# Substitutions in a nanobody against an Acinetobacter lectin domain protein

The target was a ricin-type beta-trefoil lectin domain protein from Acinetobacter.

Target sequence: MPTPMPYPAQTLQQKVKIKTYDGRCVDFSRSNQRSIQTSHCHDGTNQHFIFHPDQSITVQGKCLDVAGKQKHDGAEVIAYTCNGQSNQKWYLDGQRIRSADTGKCLDIYNGKMKMYSCNQNRGQKFSFIAL

Starting nanobody sequence, numbered sequentially: QVQLVESGGGLVQAGGSLRLACIASGRTSSIKNMAWFRQAPGKEREFVAAISWSGGSTYYGESVKGRFTISRDNAKNTVYLQMNRLKPEDTAVYFCAAITLPGAWPFIIEAYQFWGQGTQVTVSS

All structures and binding effects described here were computed, and none was measured.

## CDR3 and the target surface around Phe51

The first mutant changed binder Ile108 to Leu, in CDR3, where the isoleucine lay against target Phe51 and His52. Predicted binding was improved, and the mutant became the working design. Leu108 touched target His52 and Pro53, while binder Ile109 lost contact with target Gln10. Moving the side-chain branch away from the backbone may have eased the fit.

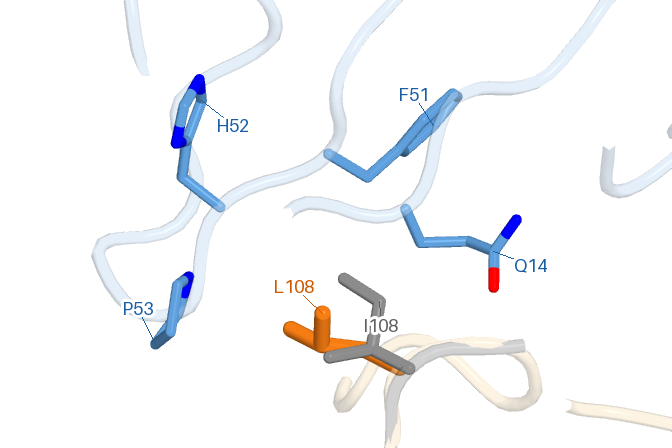
Binder Ile108 to Leu, with the old side chain in gray, the new one in orange, and target Gln14, Phe51, His52 and Pro53 in blue. Here and below, any dashes link polar atoms that lie close in one sampled model; only those that persist from model to model count as bonds in the text.

Binder Ala111 to Gln altered a CDR3 residue with no consistent target contact. The modelled interaction got stronger, and the substitution was kept. Gln111 reached target Pro53, suggesting that the longer side chain covered surface beyond the reach of alanine.

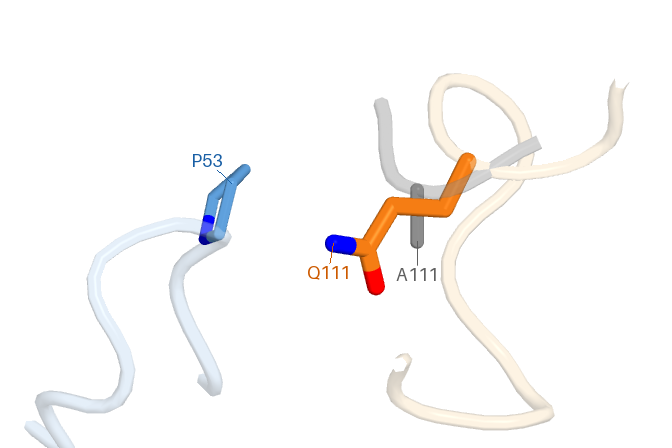
Binder Ala111 to Gln beside target Pro53.

The next mutant combined binder Gly55 to Asp, in CDR2, with Trp105 to Phe, in CDR3. Gly55 had no lasting contact, whereas Trp105 sat among target Phe51, Gln55, Ile57, Trp90, Tyr91 and Leu92 and hydrogen-bonded to the His52 backbone. The pair was computed to be favorable, and both were carried forward. Phe105 kept those neighbors, touching His52 without the hydrogen bond, and binder Phe107 gained contact with target Leu92. Asp55 lay near the like charge of target Asp93. The smaller ring may have suited this largely hydrophobic site, but the two effects were not separated.

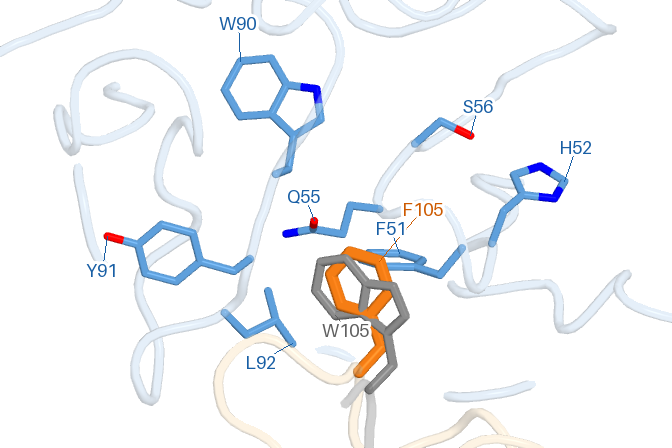
Binder Trp105 to Phe among target Phe51, His52, Gln55, Trp90, Tyr91 and Leu92.

## The hydrophobic center of the interface

Binder Phe105 to Leu was paired with Leu108 to Tyr. Phe105 occupied the site just described, and Leu108 now touched target Gln14, Phe51, His52 and Pro53. Predicted binding was greatly reduced, and the working design was retained. Leu105 reached only target Phe51 and Leu92, while Tyr108 touched Gln14 and Phe51 and hydrogen-bonded to their backbones. Binder Glu62 also came near the like charge of target Asp43. Lost packing plausibly outweighed the new hydrogen bonds.

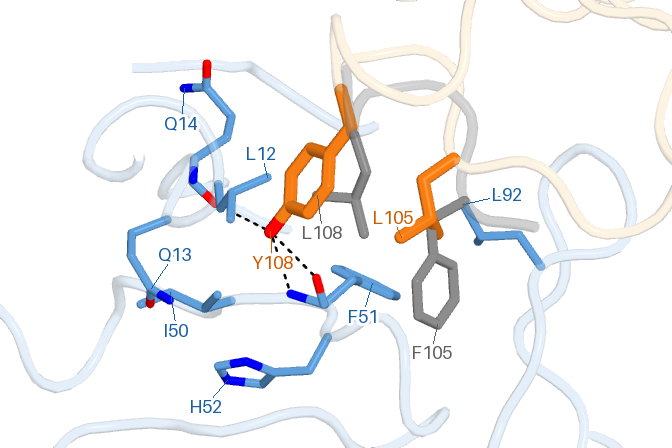
Binder Phe105 to Leu and Leu108 to Tyr near target Gln14, Phe51, His52 and Leu92.

Binder Phe107 to Tyr added a hydroxyl to a ring surrounded by target Gln14, Val16, Phe51, Leu92 and Phe128. This mutant was predicted to bind much more weakly and was set aside. It could not be placed reliably on the target. One possible reason was that the mostly nonpolar site offered the hydroxyl neither room nor a hydrogen-bond partner.

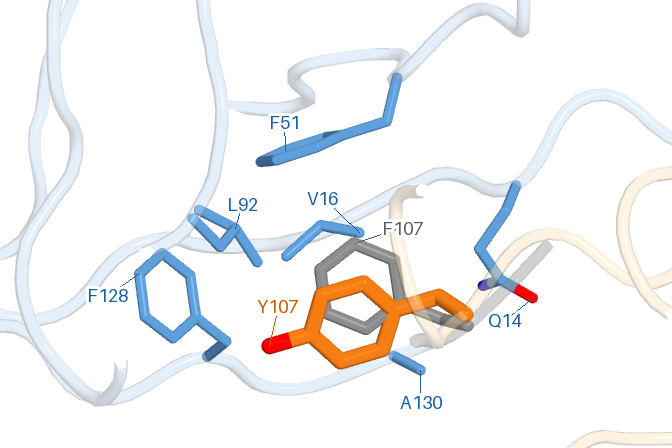
Binder Phe107 to Tyr among target Gln14, Val16, Phe51, Leu92 and Phe128.

Binder Leu108 to Trp enlarged the residue lying against target Gln14, Phe51, His52 and Pro53. The substitution was computed to be strongly unfavorable and was dropped. No dependable binding arrangement emerged, so crowding by the indole remained a conjecture.

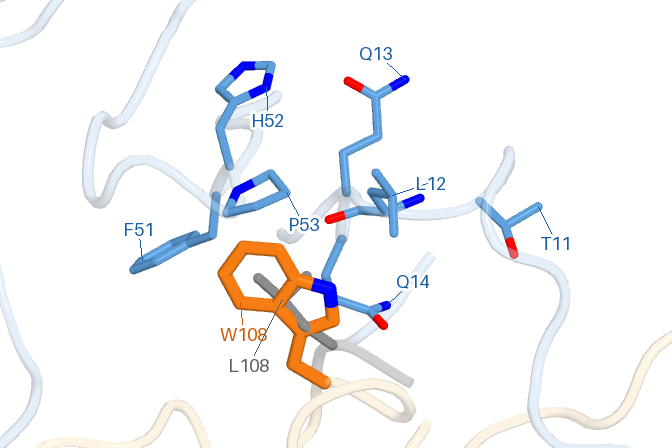
Binder Leu108 to Trp near target Gln14, Phe51, His52 and Pro53.

Another mutant joined binder Gly103 to Glu with Phe105 to Ile. Gly103 only grazed target Gln55 and Tyr91, both also neighbors of the Phe105 ring. The modelled interaction got much weaker, and neither substitution was kept. Glu103 rested on target Tyr91, but Ile105 retained only Phe51 and Leu92, and binder Ser57 lost contact with target Gly94. Like leucine, isoleucine appeared to underfill the site, although the glutamate could have contributed.

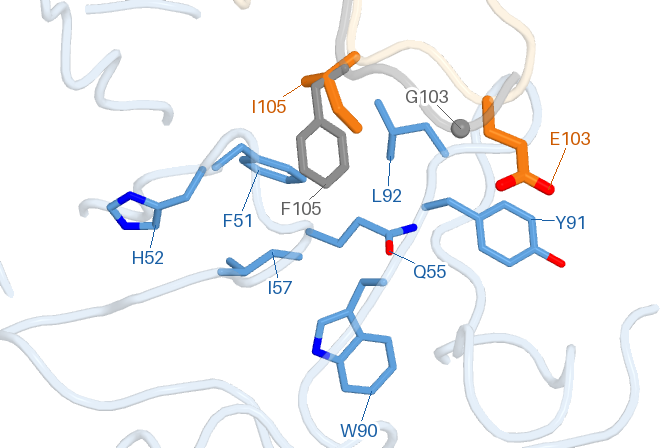
Binder Gly103 to Glu and Phe105 to Ile near target Phe51, Gln55, Tyr91 and Leu92.

Binder Gly103 to Val was then tested with Phe107 to Ile, replacing the glycine near target Gln55 and Tyr91 and the ring among Gln14, Val16, Phe51, Leu92 and Phe128. Predicted binding was sharply reduced, so the working design stood. Val103 made no consistent contact, and Ile107 kept only target Gln14 and Phe51. Binder Ala104 gained contacts with target Gln55 and Tyr91 and a backbone hydrogen bond to Leu92. These gains apparently could not offset the hydrophobic packing lost at position 107.

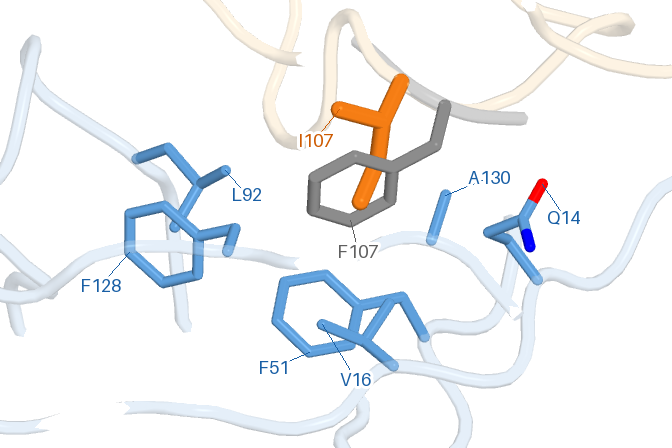
Binder Phe107 to Ile among target Gln14, Val16, Phe51, Leu92 and Phe128.

Binder Phe105 to Val, made alone, removed the ring that spanned target Phe51, His52, Gln55, Ile57, Trp90, Tyr91 and Leu92. The mutant was predicted to bind far more weakly and was discarded. Val105 touched only Phe51 and Leu92, and binder Ser57 again lost target Gly94. This single substitution supported the inference that smaller aliphatic side chains could not fill the site.

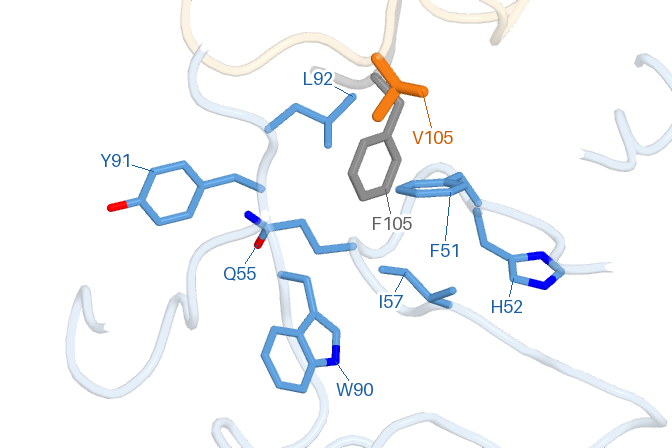
Binder Phe105 to Val among target Phe51, Ile57, Trp90, Tyr91 and Leu92.

## CDR2 and CDR3 contacts across the target strands

Binder Tyr59 to Val accompanied Phe107 to Tyr. Tyr59, in CDR2, hydrogen-bonded to the backbone of target Gly94 and leaned on Phe128, which also lined the Phe107 site. The combination was computed to be highly unfavorable and was not adopted. Its placement on the target was uncertain. Because Tyr107 alone had already caused a large predicted loss, the effect of Val59 could not be judged.

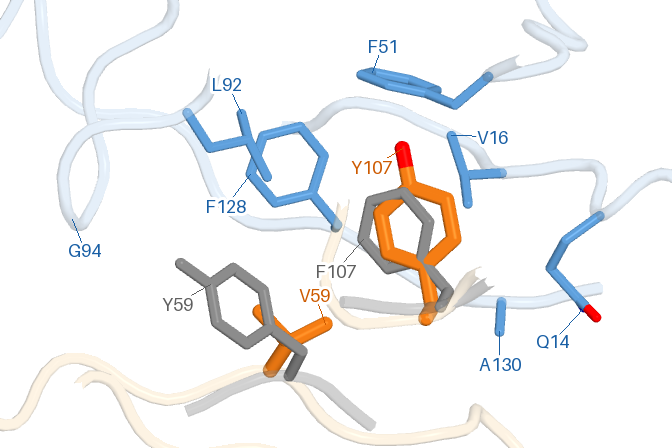
Binder Tyr59 to Val and Phe107 to Tyr near target Val16, Phe51, Leu92, Gly94 and Phe128.

Binder Phe105 to Leu and Leu108 to Phe swapped two side chains that both touched target Phe51 and His52. The modelled interaction became far weaker, and the swap was rejected. No reliable complex was obtained, but the result suggested that the positions of these side chains mattered more than the loop's overall hydrophobicity.

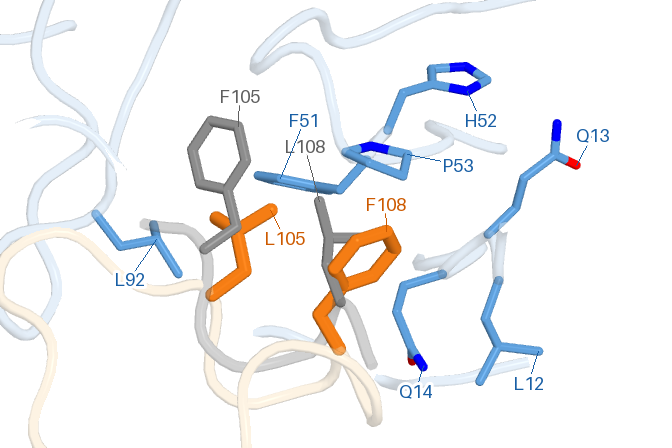
Binder Phe105 to Leu and Leu108 to Phe near target Gln14, Phe51, His52, Pro53 and Leu92.

Binder Pro106 to Lys and Gln111 to Met replaced residues resting on target Leu92 and Pro53, respectively. Predicted binding was greatly reduced, and neither was retained. The mutant had no well-defined position on the target. Losing proline might have loosened the loop between the two phenylalanines, although a contribution from Met111 could not be excluded.

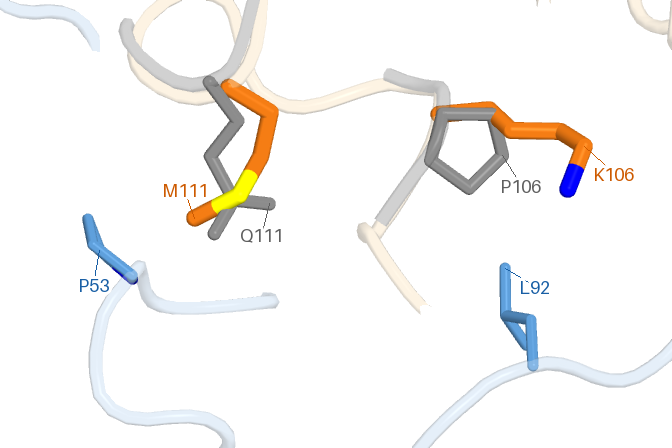
Binder Pro106 to Lys and Gln111 to Met with target Pro53 and Leu92.

Binder Phe105 to Trp was combined with Glu110 to Asn. Phe105 lay in the site bounded by target Phe51 and Trp90, and Glu110 touched Pro53. This mutant was predicted to bind more weakly and was not kept. Trp105 recovered its hydrogen bond to the target His52 backbone, but binder Phe107 lost target Leu92, and Asn110 only brushed target Tyr7, Leu12 and Pro53. Either substitution could have loosened the local packing.

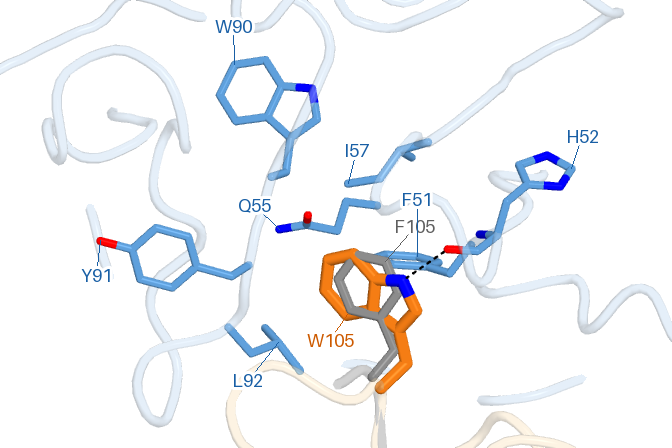
Binder Phe105 to Trp among target Phe51, His52, Trp90, Tyr91 and Leu92.

Binder Leu108 to Phe was next made alone, at the contact with target Gln14, Phe51, His52 and Pro53. It was computed to be very unfavorable, and leucine stayed. The model gave no trustworthy contacts. Together with the tryptophan result, this suggested that the site accommodated aromatic bulk poorly.

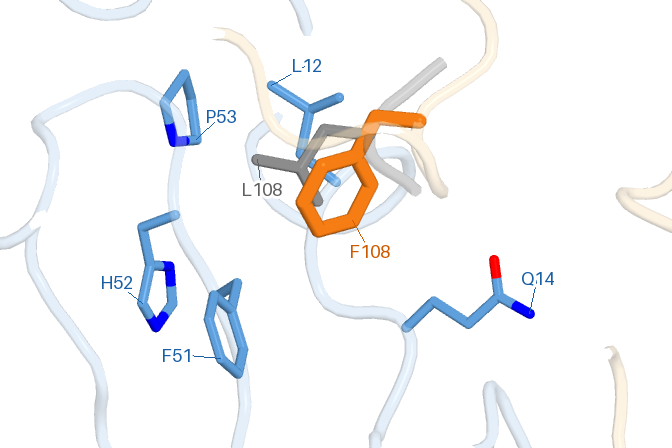
Binder Leu108 to Phe near target Gln14, Phe51, His52 and Pro53.

In CDR2, binder Ser57 to Asp changed a residue lying against target Gly94. The modelled interaction got weaker, so serine was retained. Asp57 still touched Gly94, and the contacts did not explain the difference.

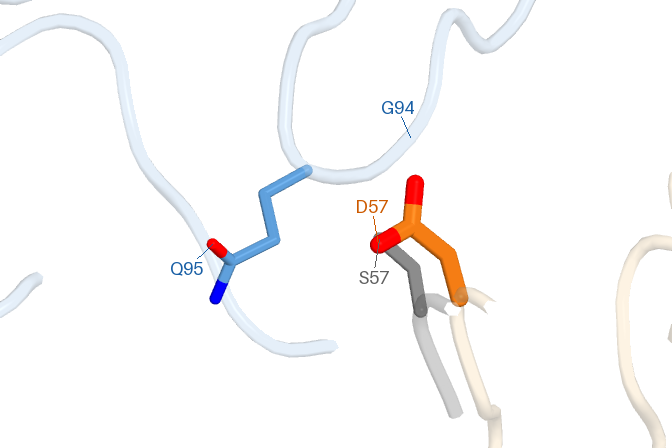
Binder Ser57 to Asp beside target Gly94 and Gln95.

## CDR3 from the target's N-terminal loop to Leu92

Binder Ile109 to Val and Glu110 to Ser shortened residues that touched target Tyr7 and Pro53, respectively. The mutant was predicted to bind more tightly and became the working design. Val109 lay against target Gln10, and Ser110 only skimmed Pro53. In the binder framework, Gln39 gained contact with target Tyr7, while Glu44 met target Gln10 and hydrogen-bonded to the Thr11 backbone. Binder Asp55 was no longer near target Asp93, and binder Phe105 lost its contact with His52. The smaller pair may have let the target's N-terminal loop settle against the framework, though neither substitution was tested alone.

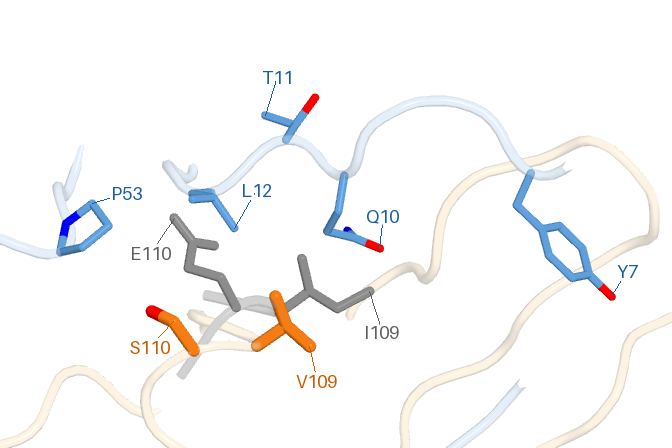
Binder Ile109 to Val and Glu110 to Ser near target Tyr7, Gln10, Thr11, Leu12 and Pro53.

On this background, binder Phe105 to Trp alone replaced the ring contacting target Phe51, Gln55, Ile57, Trp90, Tyr91 and Leu92. Predicted binding was reduced, and phenylalanine was kept. Trp105 preserved those contacts and hydrogen-bonded to the target His52 backbone, but binder Glu44 lost its packing and backbone-directed hydrogen bond with target Thr11, and the binder Arg45 backbone lost a hydrogen bond to target Gln10. The larger ring may have shifted the binder enough to disturb contacts elsewhere.

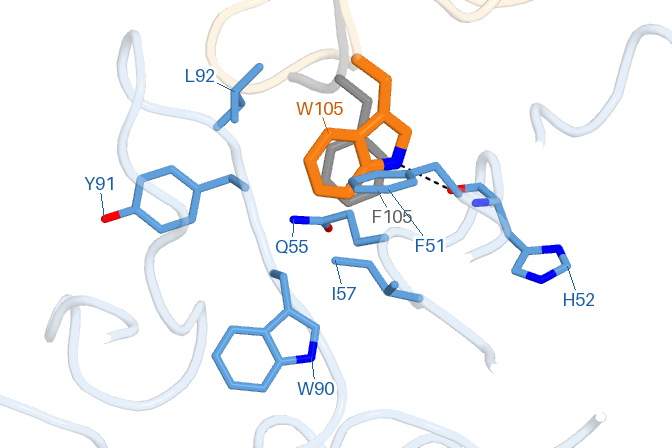
Binder Phe105 to Trp with target Phe51, His52, Gln55, Ile57, Trp90, Tyr91 and Leu92.

Binder Pro106 to Lys was also tested singly, replacing the proline that rested on target Leu92. The modelled interaction got much weaker, and the substitution was not adopted. No credible arrangement of the complex was found. Lysine was thus sufficient for a large predicted loss, perhaps because it relaxed the loop or brought charge to a nonpolar contact.

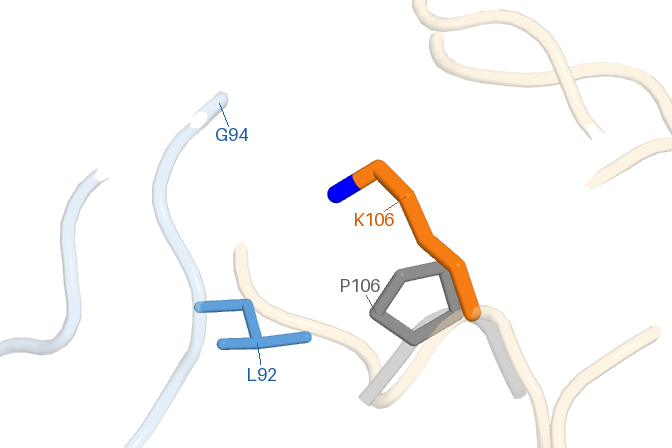
Binder Pro106 to Lys near target Leu92 and Gly94.

## The interface as a whole

The best design carried binder Gly55 to Asp, Trp105 to Phe, Ile108 to Leu, Ile109 to Val, Glu110 to Ser and Ala111 to Gln. It was predicted to bind far more tightly than the starting nanobody, and its interface was modelled with confidence.

Final sequence: QVQLVESGGGLVQAGGSLRLACIASGRTSSIKNMAWFRQAPGKEREFVAAISWSDGSTYYGESVKGRFTISRDNAKNTVYLQMNRLKPEDTAVYFCAAITLPGAFPFLVSQYQFWGQGTQVTVSS

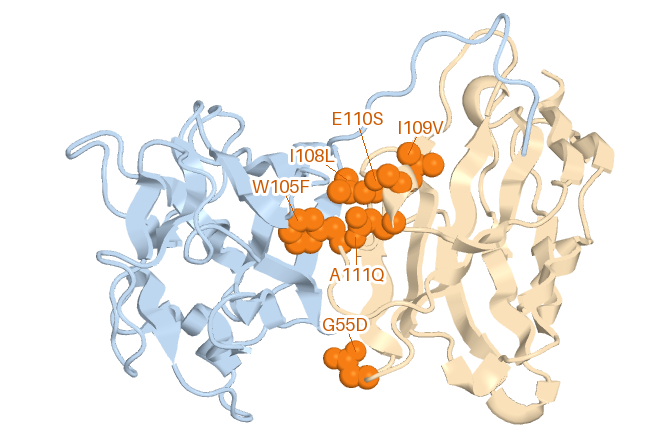
The whole final complex, with the target in pale blue, the binder in pale orange and side chains that differ from the start as orange spheres.

The predictions favored a closely fitted hydrophobic CDR3 segment over target Phe51 and Leu92. Binder position 105 was best served by phenylalanine, which extended to target Ile57, Trp90 and Tyr91. Proline was preferred at 106, phenylalanine at 107 against target Val16 and Phe128, and leucine at 108 beside target His52 and Pro53. Further along the loop, they favored the small Val109 and Ser110 as a pair, and a glutamine at 111, which reached target Pro53 when introduced.

Around this center, binder Ser57 and Tyr59 met target Gly94, binder Tyr60 and Glu62 formed backbone hydrogen bonds with target Ala130, and binder Gln39, Glu44 and Arg45 engaged the target's N-terminal loop. Of these positions, only 57 was tested alone. The predictions argued against smaller aliphatic residues or tryptophan at binder position 105, lysine at 106, tyrosine and probably isoleucine at 107, aromatic rings at 108 and aspartate at 57. Overall, they favored side chains of matching size and shape over those that added a hydrogen bond at the cost of other contacts.